The target is cytidylate kinase from Syntrophorhabdus.

Target sequence: MAILTISRQHGSTGKEIGQQIAQDLGFEYIDRQRMLKDLKEAGQDWERLVKDFEEHGPSLWERYDWGFKGFIALLHSMILKYVLKDKVVIIGRGANFLLKEVPYVLKVRFEAPLETRIQYVVERDSIDYDTARWFIQKLDRESAAYVKSVFHKDWGDPKAYDMVINTGAQSNGVIKNSIKEALADKERFNTEENRREMALWSVAADIRASIMTNPKIQTPTLQVEPVGGTIILRGLTHNPAEHNIIEAEARRIAGTIPVKCELHYR

Starting binder: GLRELMRRGEELMDEIDENPDDDQSDYNADELKEIAKQLLDLLENYGDEFSEEEKKRAHFIIPFIHIYYIFILMF

The structures and binding changes described here are computational predictions, not experimental observations.

Step 1 mutates the binder from Y to E at position 27 and M to L at position 74, and predicted affinity is much lower. Y27, in helix 2, hydrogen-bonds to target D125 and lies against I127 and F135, so glutamate probably trades useful packing for charge repulsion. M74, ending helix 3, touches target Y146 and F151, which branched leucine may fit less well. The variant has no reliable pose, and neither mutation can be blamed alone.

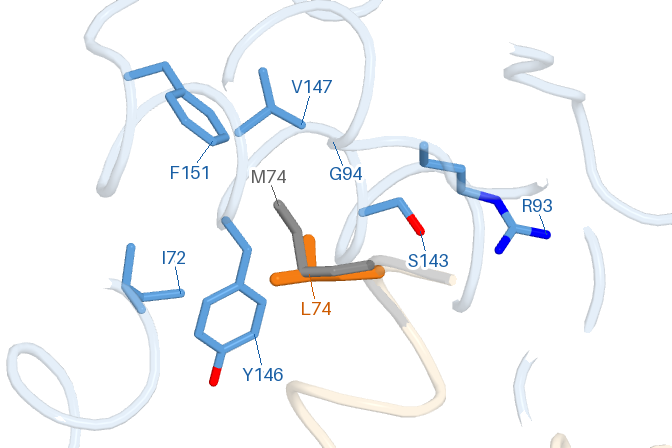
M to L at position 74, overlaid on the earlier pose, with the old side chain gray, the new orange, and target residues including Y146 and F151 blue. These views use one predicted model apiece and draw its polar contacts as dashes; the description keeps to bonds found in a majority of the models.

Step 2 combines I to A at position 62 with F to W at position 71. Predicted affinity is far lower than for the starting binder. I62 has no persistent target contact, whereas binder F71 nestles among target R32, M35, L36 and F71. Tryptophan may be too bulky there, though no dependable pose confirms it.

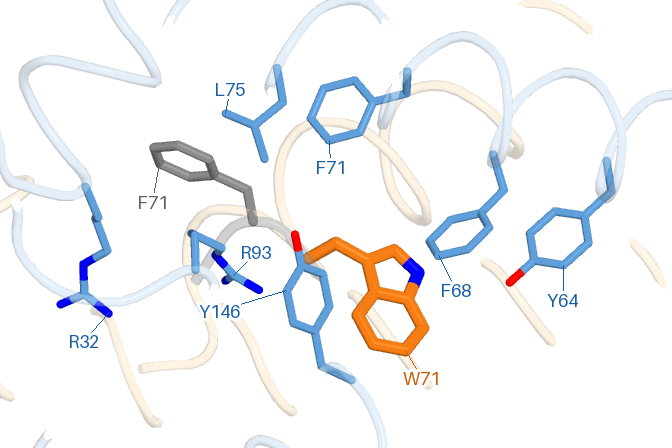
F to W at position 71, near target R32, F71 and L75.

Step 3, P to S at position 20 plus I to S at position 62, also gives much lower predicted affinity. Binder P20 sits in a loop against target R32, Q33 and L36, with a backbone hydrogen bond to R32. Serine could loosen that loop, although its effect is not separated from that of position 62.

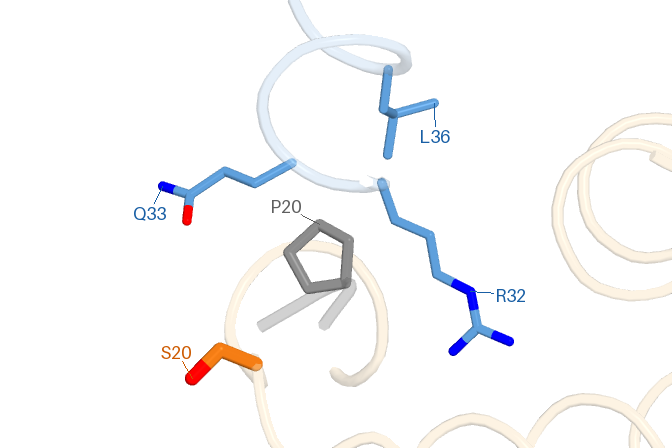
P to S at position 20, overlaid on the earlier pose beside target R32, Q33 and L36.

In step 4, F to D at position 71 comes alone, and predicted affinity is sharply lower. The complex cannot be modelled with confidence, but the likely cost is putting a small charged group where a ring met the greasy target residues M35, L36 and F71.

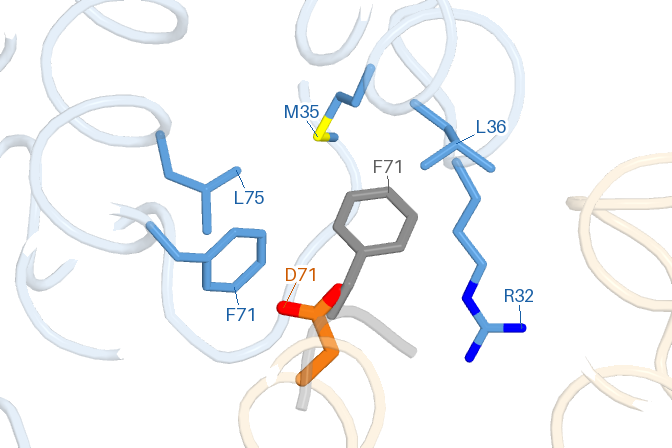
F to D at position 71, overlaid on the earlier pose among target M35, L36 and F71.

Step 5 makes D to F at position 17 and P to F at position 20, with far lower predicted affinity as the result. D17, in binder helix 1, forms a salt bridge with target K40 that phenylalanine cannot make. Losing that pairing, losing the loop's compact proline, or both could be responsible.

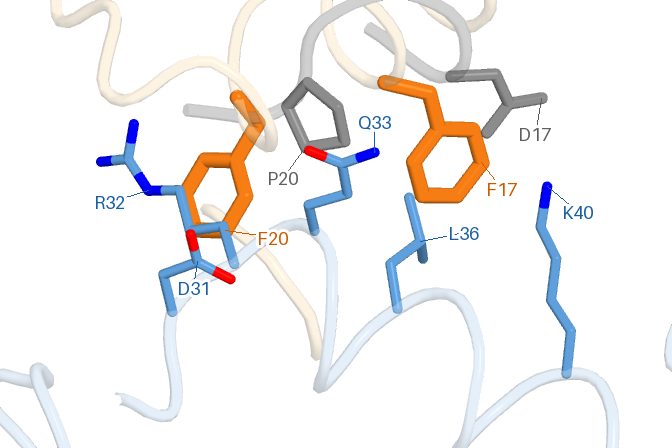
D to F at position 17 and P to F at position 20, overlaid on the earlier pose near target R32, L36 and K40.

With D to H at position 21, step 6 leaves predicted affinity much lower. Binder D21 lies close to the like-charged target D31, but it also hydrogen-bonds to the backbone of target R32 and Q33. Those bonds plausibly outweigh the repulsion, and histidine may not reproduce their geometry.

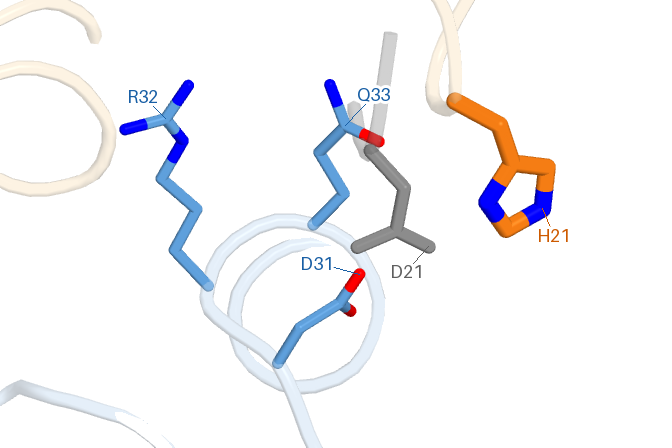
D to H at position 21, beside target D31, R32 and Q33.

Step 7 is Y to D at position 68. Predicted affinity is again far lower. Y68, in helix 3, hydrogen-bonds to target K40. Aspartate could in principle pair with a lysine, but it may be too short to reach this one, and it is less comfortable in a helix.

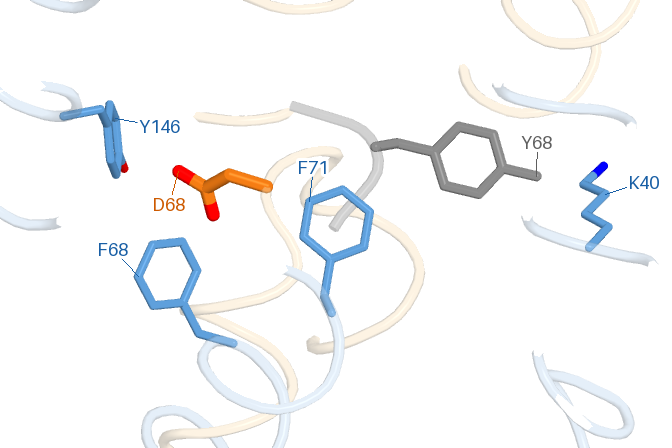
Y to D at position 68, overlaid on the earlier pose with target K40, F68 and F71.

Step 8 pairs P to L at position 63 with F to D at position 71, and predicted affinity comes out much lower. Binder P63 has no lasting contact with the target. Since the aspartate is already damaging alone, this says little about leucine.

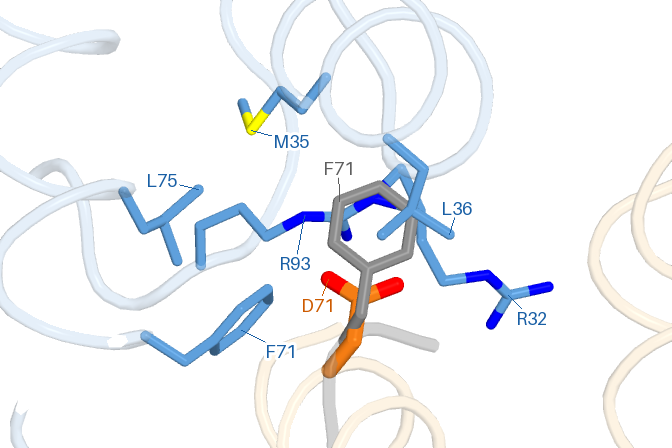
F to D at position 71, surrounded by target R32, M35, L36 and L75.

Y to N at position 27 and F to Y at position 71 make up step 9, for which predicted affinity is far lower. Asparagine probably cannot cover Y27's contacts with target D125 and F135, while tyrosine brings a hydroxyl into the largely nonpolar site around target M35. Without a trustworthy pose, either remains a possible cause.

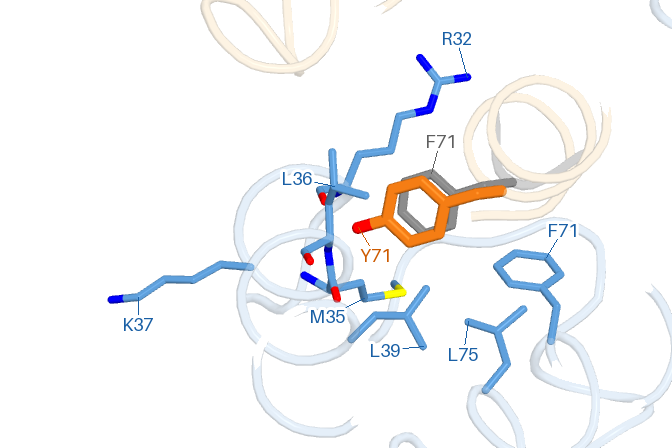
F to Y at position 71, overlaid on the earlier pose near target M35, L36 and F71.

Step 10 tries P to R at position 20 and yields much lower predicted affinity. Arginine removes the loop's rigid ring and puts a positive charge near target R32. Serine and phenylalanine also appear here in poor variants, so loss of proline's shape is the simplest shared explanation.

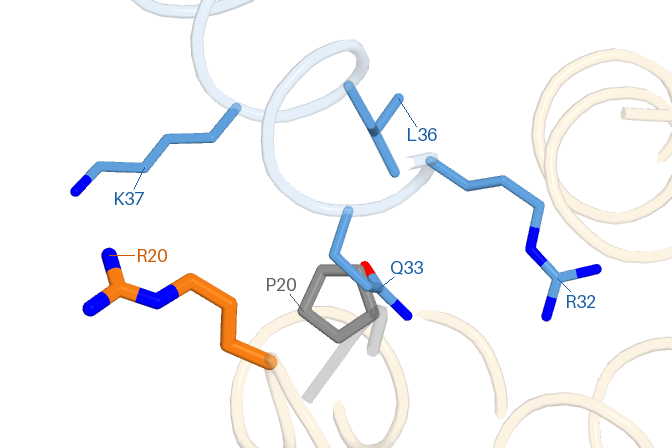
P to R at position 20, near target R32, Q33 and K37.

Step 11 joins Y to E at position 27 with H to F at position 59. Predicted affinity is far lower, so the starting binder remains the working design. Binder H59 touches target L60, a reasonable neighbour for phenylalanine. Suspicion therefore falls on glutamate near target D125, though it is never tested alone.

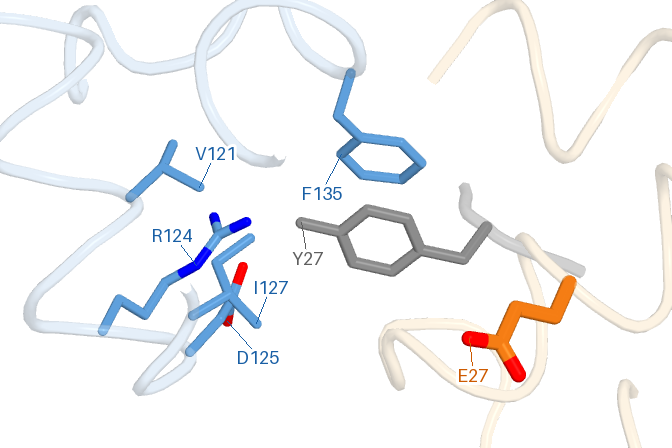
Y to E at position 27, with target D125, I127 and F135.

Step 12 brings P to F at position 63 and L to M at position 73. Predicted affinity is much higher, and both enter the working design. Where proline made no stable contact, F63 meets target W46, V50, Y64 and G67, and removing a proline may also steady helix 3. M73 retains leucine's contacts with target E142, S143 and Y146, adds L139, and loses a backbone hydrogen bond to R93. Binder Y69 also gains contact with target E142. The new aromatic packing is an appealing explanation, but the gain belongs to the pair.

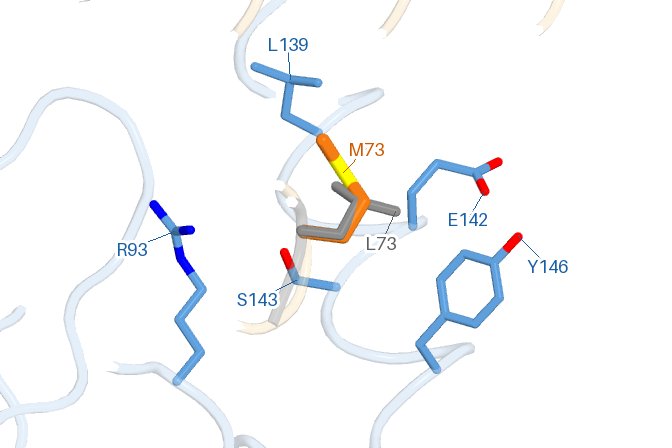
L to M at position 73, near target L139, E142, S143 and Y146.

Step 13 adds I to W at position 16, and predicted affinity is far lower than for the new working design. I16, in helix 1, only grazes target L36, so lost contacts hardly explain the result. Tryptophan might crowd the interface or disturb the binder's fold, and isoleucine stays.

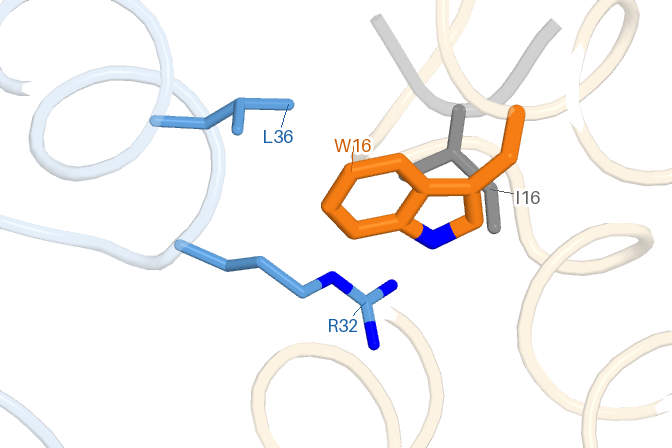
I to W at position 16, beside target R32 and L36.

After step 14, D to L at position 30, predicted affinity is higher and the mutation is kept. D30, in helix 2, touches target F135 and forms a salt bridge with K138. Leucine gives up the bridge but rests against target F135, K138 and L139, suggesting that this patch rewards nonpolar packing, including along lysine's carbon chain. Contacts shift elsewhere too: binder H59 moves from target L60 to P58, and binder F60 gains target F53 and E54.

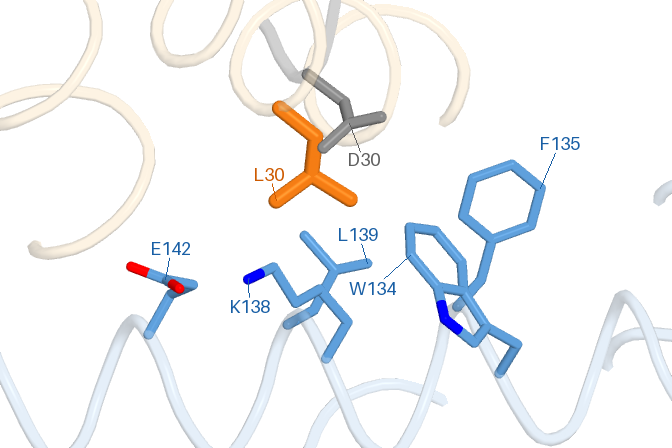
D to L at position 30, facing target F135, K138 and L139.

Step 15 makes P to G at position 20 and D to N at position 21. Predicted affinity is lower, and neither is kept. G20 only brushes target K15 and Q33, and N21 holds no consistent contact, so both positions lose their hydrogen bonds. A new salt bridge from binder D22 to target R8 apparently fails to compensate.

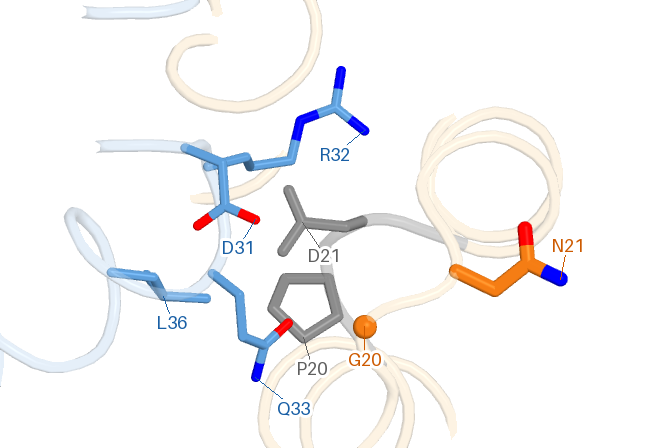
P to G at position 20 and D to N at position 21, near target D31, R32 and Q33.

Step 16 combines F to M at position 64 with H to G at position 66, giving higher predicted affinity, and both carry forward. M64 touches target W46 and V50 just as phenylalanine did, while G66 nearly loses histidine's contact with target F68. These local changes do not explain the gain. Helix 3 may settle differently, since binder K56 now hydrogen-bonds to the backbone of target E55, binder R57 forms a salt bridge with target E54, and binder I67 reaches target W46.

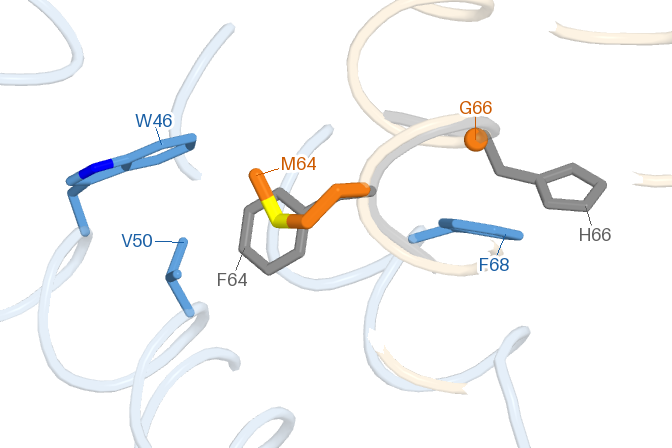
F to M at position 64 and H to G at position 66, with target W46, V50 and F68.

The best design overall is that of step 16, carrying L30, F63, M64, G66 and M73, with much higher predicted affinity than the start: GLRELMRRGEELMDEIDENPDDDQSDYNALELKEIAKQLLDLLENYGDEFSEEEKKRAHFIIFMIGIYYIFIMMF

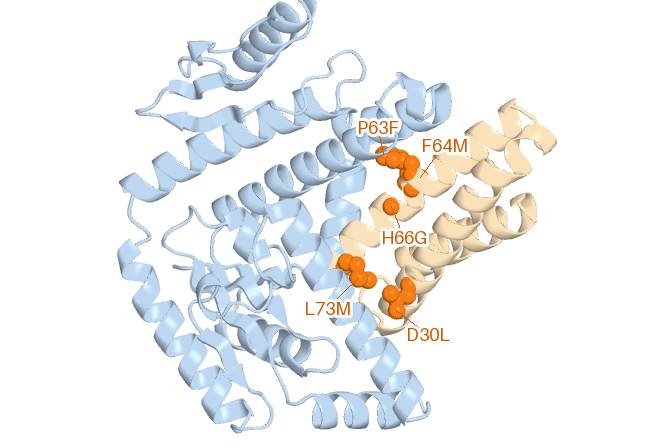
The final complex, with the target pale blue, the binder pale orange, and side chains that differ from the start as orange spheres.

The predictions favor a binder whose helix 3 presents a broad hydrophobic face: phenylalanine at 71 for the target's M35 and L36 site, and F63 with M64 for the surface around target W46, V50 and Y64. F63 is supported together with M73, and M64 together with G66. At the tip, binder M74 and F75 combine nonpolar packing with backbone hydrogen bonds to target R93, G94 and R8.

Elsewhere, they favor proline and aspartate at 20 and 21 against target R32 and Q33, tyrosine at 27 and leucine at 30 around target F135, and Y68 and D17 within reach of target K40. Avoid aspartate at 68 or 71, tryptophan at 16, and replacing P20 or D21. On the less direct evidence of paired mutations, also avoid larger rings at 71 and glutamate or asparagine at 27.